Scientist: The target is a two-component response regulator from Bradyrhizobium, with this sequence: MIDAVRVLVVEDEALICSFIEDALSDGGFQACSVSSGEAALSTFCDGCEGCRALLTDVNLGDGITGWELARRIREITPGFPVVYMTSASAPDWKSQGVDGSVLIEKPFAPAQLAAAVSQLLDTRA

The starting minibinder, our first parent sequence, is: SLEEQLQAAERKGMASKEIIVYYKDNIHKMSGEEQREARRIIREAKGRLQYYMKRFSRLKALIKAQ

This is the structural model for those sequences.
């Protein structure tokens, strides 16, 4: 039995991650949260079997960026749904975002987050 | 300082998340009147979580712009 659709969440700031987790829960999703791109790749391969979407901050500190993370996940699972969160990278999204991805600018409302995920998952149904 | 304000926003936001988690986990054990109060507490805590997340994000941007 699956209780909720799982979403891999990559955010290095604990407060923002907490907000995302609450927003996803209200939208009927379950967050599998990690704080770096490298942890996200490990989790995607090992423990988030059933994750249906990636929700990632673009800037992940010292490691790989959210742009690189999404590309690597798409190499493993073509077409995997991706939502980017960013403070100021809208121009970079056009050149670096994976096809069919969604961009959300920080700060965002909870409904924005859940709707973006639902939209991507609905188009894959 | 901006850093102190950033850390305070983080603490207050995380405290609000703890309240949400506690009441969501326990609401099924409460009476009808207690459930109404718990739902009010959750709603207010969600407002604070969103407020402090936005404040945190703005303060981070200001610190980065220095």
């Amino acid at each position: 039995m699956i209780d909720a659709v799982r979403v891999l969440v990559v955010e290095d700031e604990a407060l923002i991650c907490s907000f995302i987790e609450d927003a996803l829960s209200d939208g009927g999703f379950q967050a599998c949260s990690v704080s770096s791109g490298e942890a996200a790749l490990s989790t995607f391969c090992d423990g988030c079997e059933g994750c249906r979407a990636l929700l990632t901050d673009v800037n992940l500190g010292d490691g790989i960026t959210g742009w690189e993370l999404a590309r690597r996940i798409r190499e493993i699972t073509p077409g995997f749904p991706v939502v980017y969160m960013t403070s100021a990278s809208a121009p970079d999204w056009k050149s670096q975002g994976v096809d069919g991805s969604v961009l959300i600018e920080k700060p965002f409302a909870p409904a924005q987050l859940a709707a973006a995920v639902s939209q991507l998952l609905d188009t894959r149904a | 300082s901006l850093e102190e304000q950033l850390q305070a926003a983080e603490r207050k936001g995380m405290a609000s998340k703890e309240i949400i988690v506690y009441y969501k986990d326990n609401i099924h054990k409460m009476s009808g009147e207690e459930q109404r109060e718990a739902r009010r507490i959750i709603r207010e805590a969600k407002g604070r979580l969103q407020y402090y997340m936005k404040r945190f994000s703005r303060l981070k941007a200001l610190i980065k712009a220095q």

Colleague: Every structure and binding outcome we discuss is a computational prediction, not a measurement.

Scientist: Does p.Gly13Leu strengthen the binding of the binder to the target?

Colleague: No, predicted binding gets much weaker. Gly13, in the binder's first helix, just grazes the target's Leu15. With leucine there, the binder can no longer be placed on the target with confidence. Glycine has no side chain, so a plausible reading is that the helix passes too close to the target to fit a bulky group. The parent sequence stays.

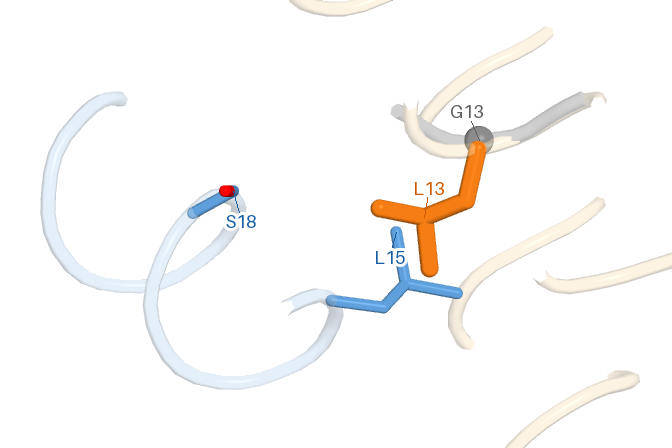
Close-up of p.Gly13Leu laid onto the parent's pose, with the old residue in gray, the new side chain in orange and target Leu15 and Ser18 in blue. In every panel, a dashed line is a polar contact in that particular model; a bond that most other predictions lack is treated as absent in the text.

Scientist: Is p.Met14Thr likely to be harmful to binding?

Colleague: Yes, it is predicted to be harmful. Met14, also in the binder's first helix, lies against target Ala14 and Leu15, whereas threonine only brushes Leu15. The salt bridge from binder Lys46 to target Asp22 disappears too. Threonine is probably too short and polar to cover this nonpolar spot, so methionine stays.

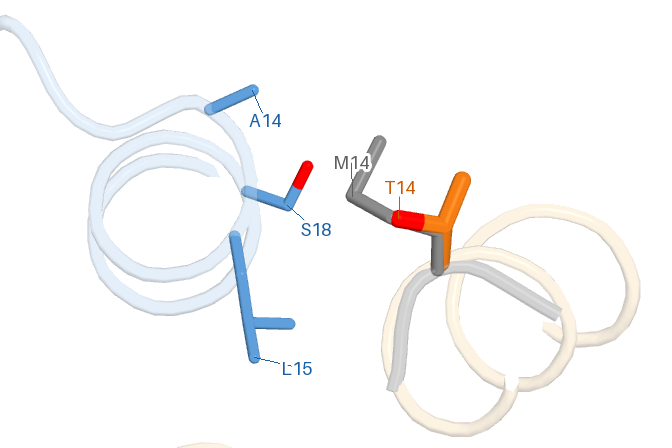
Close-up of p.Met14Thr with target Ala14, Leu15 and Ser18.

Scientist: How would you describe the binding consequence of p.Met53Phe?

Colleague: Improvement, according to the prediction. In the binder's second helix, Met53 rests on target Ile16 and Phe19. Phenylalanine keeps those contacts and also reaches Pro107 and Phe108 in a target loop. Its broad, flat ring seems to span the hydrophobic surface between helix and loop. This design becomes the parent sequence.

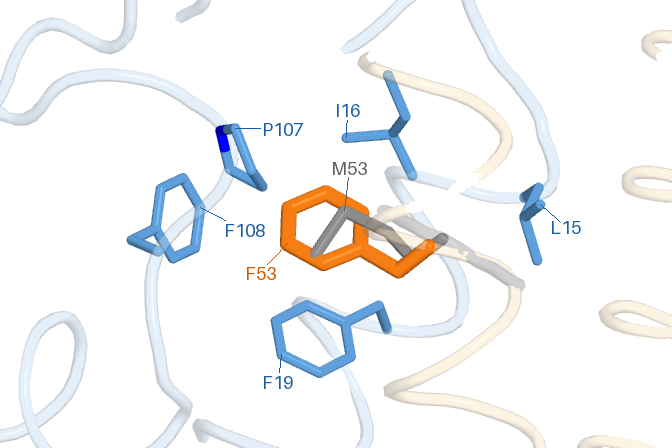
Close-up of p.Met53Phe with target Leu15, Ile16, Phe19, Pro107 and Phe108.

Scientist: Does p.Phe56Ile strengthen binding?

Colleague: No, modelled binding gets much weaker. Phe56, in the binder's second helix, covers target Glu13, Leu15 and Ile16. Isoleucine retains Leu15 and Ile16 but misses Glu13. Elsewhere, binder Phe53 picks up target Lys106, while binder Leu49 parts from target Asp22. Being hydrophobic is apparently not enough here, and the ring's reach or shape may matter. The substitution is dropped.

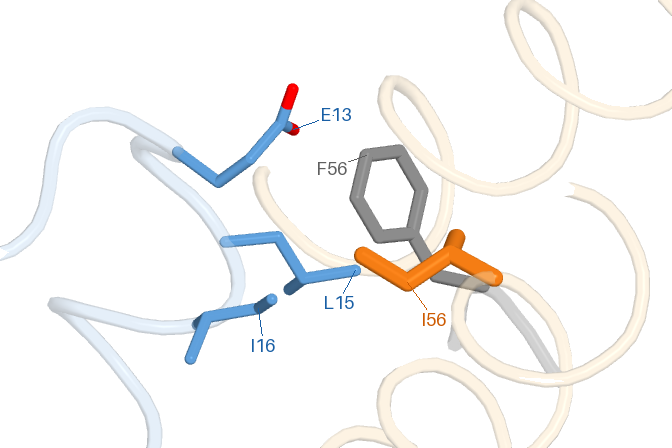
Close-up of p.Phe56Ile with target Glu13, Leu15 and Ile16.

Scientist: Is p.Gly13Ile likely to harm binding?

Colleague: Yes, it is expected to be very harmful. The binder's glycine lightly touches target Leu15, but isoleucine, like leucine, leaves no reliable bound arrangement from which to read new contacts. Both results suggest a lack of room, which extra hydrophobic surface cannot make up for. Glycine stays.

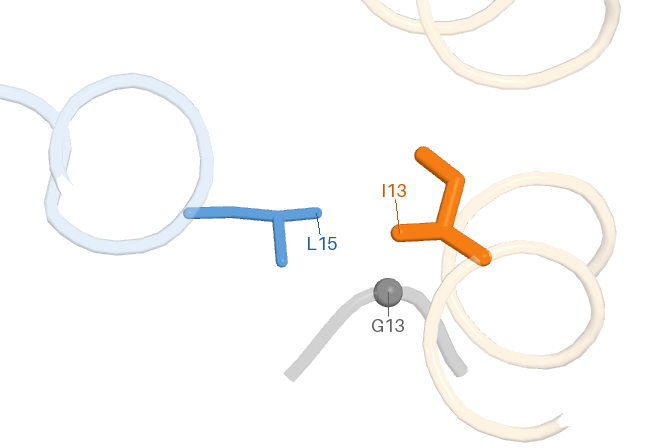
Close-up of p.Gly13Ile with target Leu15.

Scientist: What does p.Phe56Met mean for binding?

Colleague: Decline, and the predicted drop is large. Methionine contacts target Leu15 and Ile16 but, like isoleucine, gives up the ring's contact with target Glu13. Binder Phe53 again gains target Lys106, and binder Gln50 loses target Pro110. Neither a branched nor a flexible side chain replaces phenylalanine, which points to a need for its wide aromatic face. The parent sequence is unchanged.

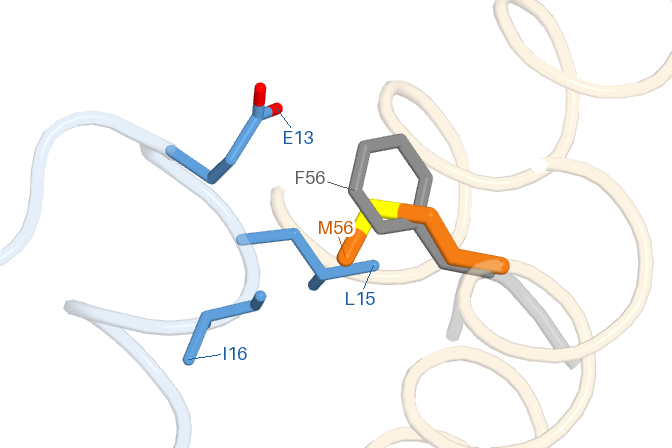
Close-up of p.Phe56Met with target Glu13, Leu15 and Ile16.

Scientist: Does p.Gln50Phe make the binder hold the target more tightly?

Colleague: Yes, it strengthens predicted binding. Gln50, in the binder's second helix, sits against target Phe19 and Pro110. Phenylalanine keeps both and adds target Ala109. These neighbours are all nonpolar, so a ring probably suits them better than an amide that needs hydrogen-bond partners. The parent sequence now carries p.Gln50Phe + p.Met53Phe.

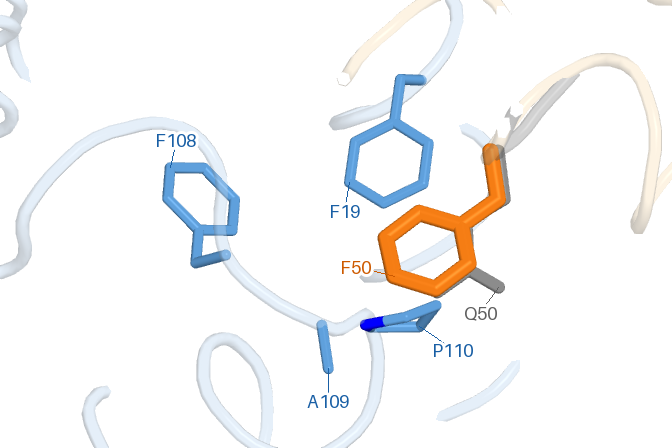
Close-up of p.Gln50Phe with target Phe19, Phe108, Ala109 and Pro110.

Scientist: Is p.Phe53Arg likely to be harmful to binding?

Colleague: Yes, the prediction is that it is severely harmful. The binder's Phe53 nestles among target Ile16, Phe19, Pro107 and Phe108. Arginine makes no lasting contact with the target, and the binder docks differently. Burying a charge without a partner is costly, which may be why the original arrangement is lost. Phenylalanine is retained.

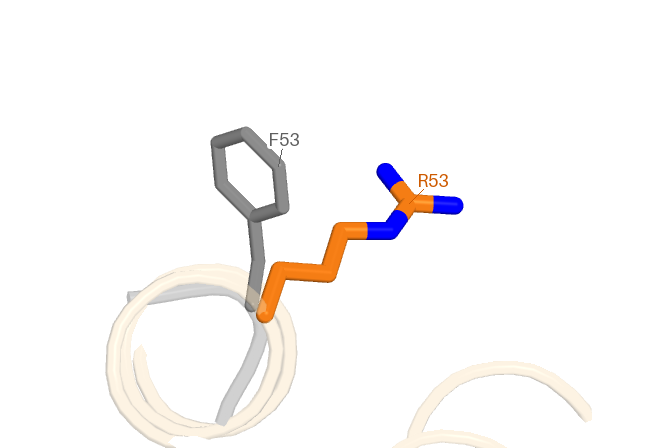
Close-up of p.Phe53Arg with the parent binder laid onto the new pose, where no target residue is near enough to be drawn.

Scientist: What is the binding consequence of p.Glu10Gln?

Colleague: None, as computed binding is about the same. Glu10, in the binder's first helix, lies near target Glu13, another negative charge. Neutral glutamine removes that pairing and skims target Glu13 and Leu15, while binder Phe53 gains contact with target Lys106. Relieving repulsion can help, and the contacts do not explain why it makes no clear difference here. The parent sequence keeps glutamate.

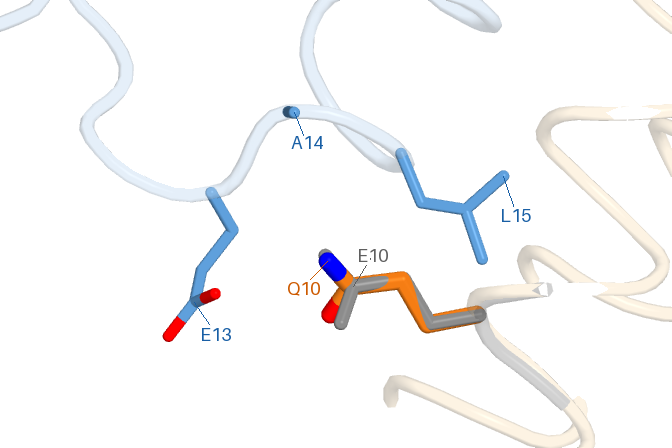
Close-up of p.Glu10Gln with target Glu13, Ala14 and Leu15.

Scientist: Does p.Phe53Leu strengthen binding?

Colleague: No, binding is predicted to get far weaker. Leucine still meets Ile16 and Phe19 on the target helix, but loses Pro107 and Phe108 in the target loop. The salt bridge between binder Lys46 and target Asp22 also goes. Leucine has suitably nonpolar chemistry but seems too small to span the site, and it is not carried forward.

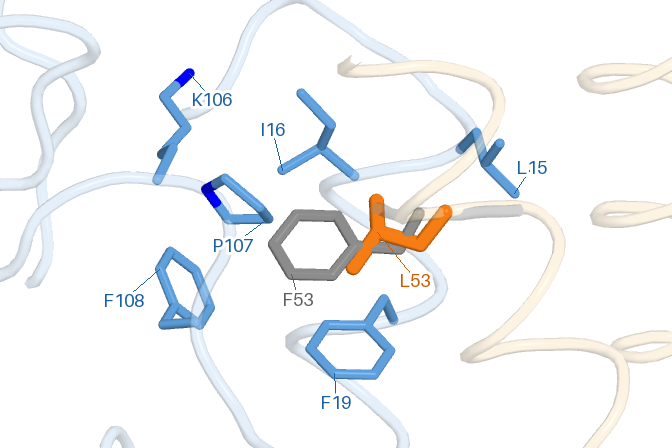
Close-up of p.Phe53Leu with target Leu15, Ile16, Phe19, Lys106, Pro107 and Phe108.

Scientist: Is p.Phe50Ala likely to hurt binding?

Colleague: Yes, it is expected to hurt. Where the binder's Phe50 covers target Phe19, Ala109 and Pro110, alanine makes only a glancing contact with Phe19. Its methyl group presumably leaves most of that patch uncovered, which agrees with the ring's advantage over the smaller glutamine. The parent sequence stands.

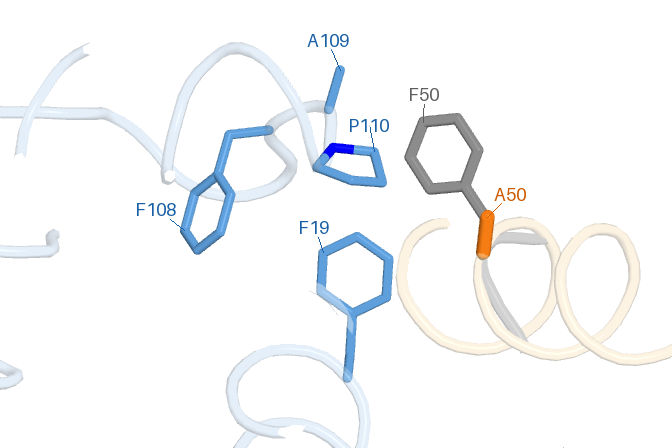
Close-up of p.Phe50Ala with target Phe19, Phe108, Ala109 and Pro110.

Scientist: Can you sum up the effect of p.Ser57Ile on binding?

Colleague: Improvement, as modelled. Ser57, in the binder's second helix, contacts only target Pro107. Isoleucine fits against target Ile16, Lys106 and Pro107, although binder Lys60 stops packing against target Glu13 and keeps just the salt bridge. The larger nonpolar side chain probably fills more space between the target's helix and loop, where even lysine offers a hydrocarbon stretch to lean on. The substitution joins the parent sequence.

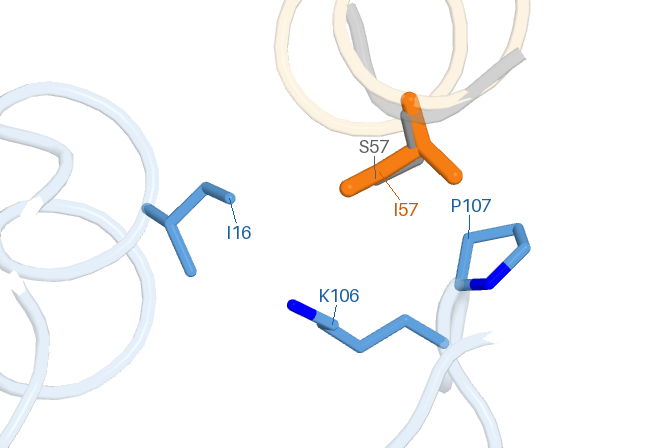
Close-up of p.Ser57Ile with target Ile16, Lys106 and Pro107.

Scientist: Does p.Ile57Asp strengthen binding to the target?

Colleague: No, predicted binding gets weaker. Aspartate trades isoleucine's contacts with target Ile16, Lys106 and Pro107 for a hydrogen bond to target Ser87. Binder Phe50, Phe53 and Lys60 gain packing against target Phe108, Lys106 and Glu13, respectively. These gains apparently do not repay the lost nonpolar contact and the cost of drawing a charge away from water. Isoleucine stays.

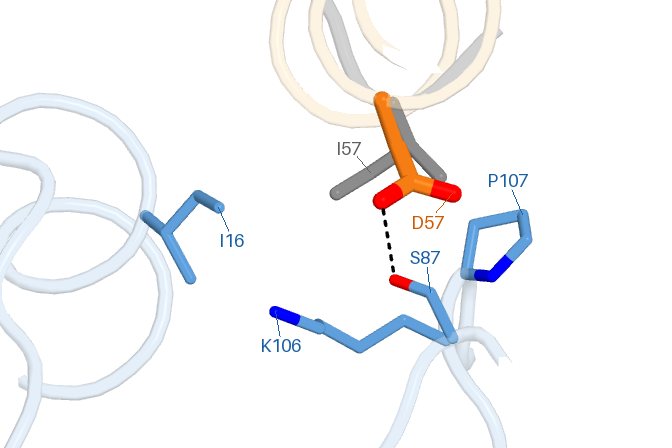
Close-up of p.Ile57Asp with target Ile16, Ser87, Lys106 and Pro107.

Scientist: With Ile57 now in the binder, is p.Phe53Leu likely to be harmful?

Colleague: Yes, it is again predicted to be very harmful. Leucine keeps target Ile16 and Phe19 and loses Pro107 and Phe108. Binder Phe50 gains target Phe108 but lets go of Pro110, and target Asp22 loses both its salbridge partner, binder Lys46, and its contact with binder Leu49. The nearby isoleucine does not appear to compensate for the missing ring, so the parent sequence stays.

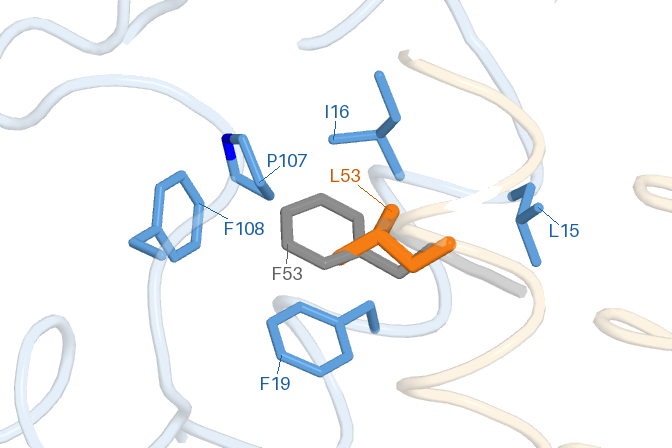
Close-up of p.Phe53Leu with target Leu15, Ile16, Phe19, Pro107 and Phe108.

Scientist: What is the binding consequence of p.Gly47Ala?

Colleague: None, with predicted binding roughly unchanged. At this position in the binder's second helix, neither glycine nor alanine consistently touches the target. Alanine generally favors a helix more than glycine does, but no clear benefit shows here, and the substitution is not kept.

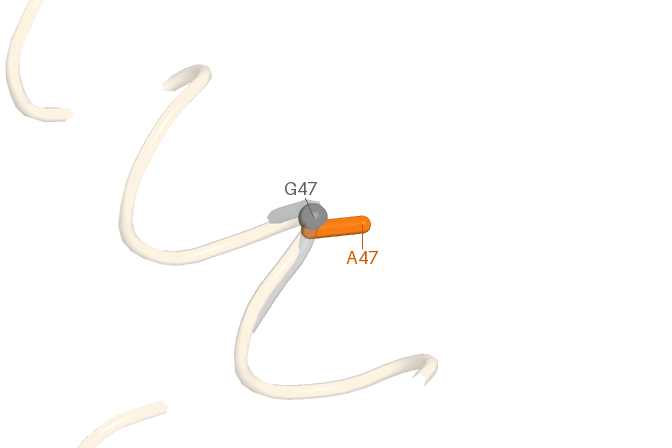
Close-up of p.Gly47Ala, with no target residue near enough to be drawn.

Scientist: Does p.Phe53His strengthen binding?

Colleague: No, computed binding gets weaker. Histidine preserves phenylalanine's contacts with target Ile16, Phe19 and Pro107, but not Phe108. The decline is milder than with leucine or arginine, suggesting that a flat ring does part of the job even when it is smaller and more polar. The parent sequence keeps phenylalanine.

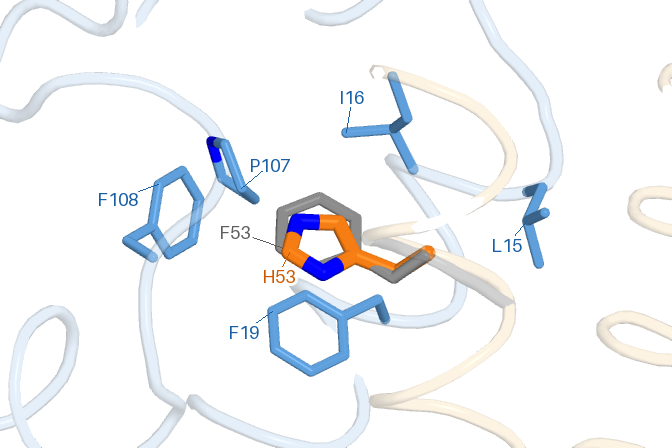
Close-up of p.Phe53His with target Leu15, Ile16, Phe19, Pro107 and Phe108.

Scientist: Which design is best overall?

Colleague: The one carrying p.Gln50Phe + p.Met53Phe + p.Ser57Ile. It is predicted to bind far better than the starting design, and its interface is modelled with confidence. Its sequence is: SLEEQLQAAERKGMASKEIIVYYKDNIHKMSGEEQREARRIIREAKGRLFYYFKRFIRLKALIKAQ

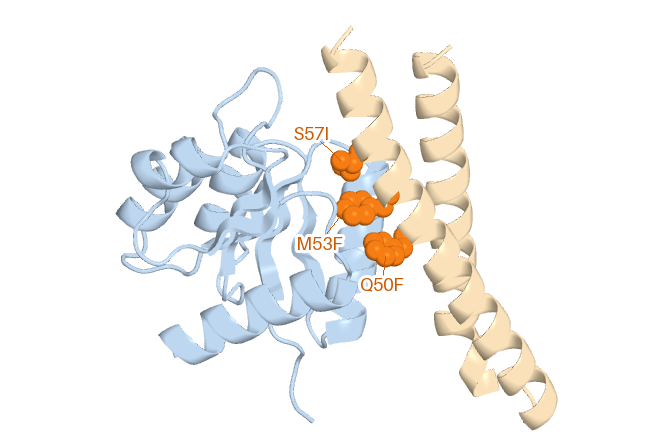
The whole final complex, with the target in pale blue, the binder in pale orange and the substituted binder side chains Phe50, Phe53 and Ile57 as orange spheres.

Scientist: So what does this target want from a binder?

Colleague: The predictions favor large nonpolar side chains on the binder's second helix, covering the target's helical Leu15, Ile16 and Phe19 and its loop from Lys106 to Pro110. Binder Phe50, Phe53 and Ile57 each touch both helix and loop, while binder Phe56 extends the cover to target Glu13. On the binder's first helix, they favor glycine at position 13 and methionine at position 14, both beside target Leu15.

Around that core, the modelled binder pairs lysines with the target's acidic residues: Lys17 with Glu21, Lys24 and Lys46 with Asp22 and Asp26, and Lys60 with Glu13. No design substitutes these lysines, so their individual worth is unknown. The substitutions at binder positions 10 and 47 make little difference.

On the binder, the predictions argue against bulk at position 13, a short polar residue at 14, a small or polar one at 50 or 57, and replacing phenylalanine at 53 or 56, even with another hydrophobic side chain.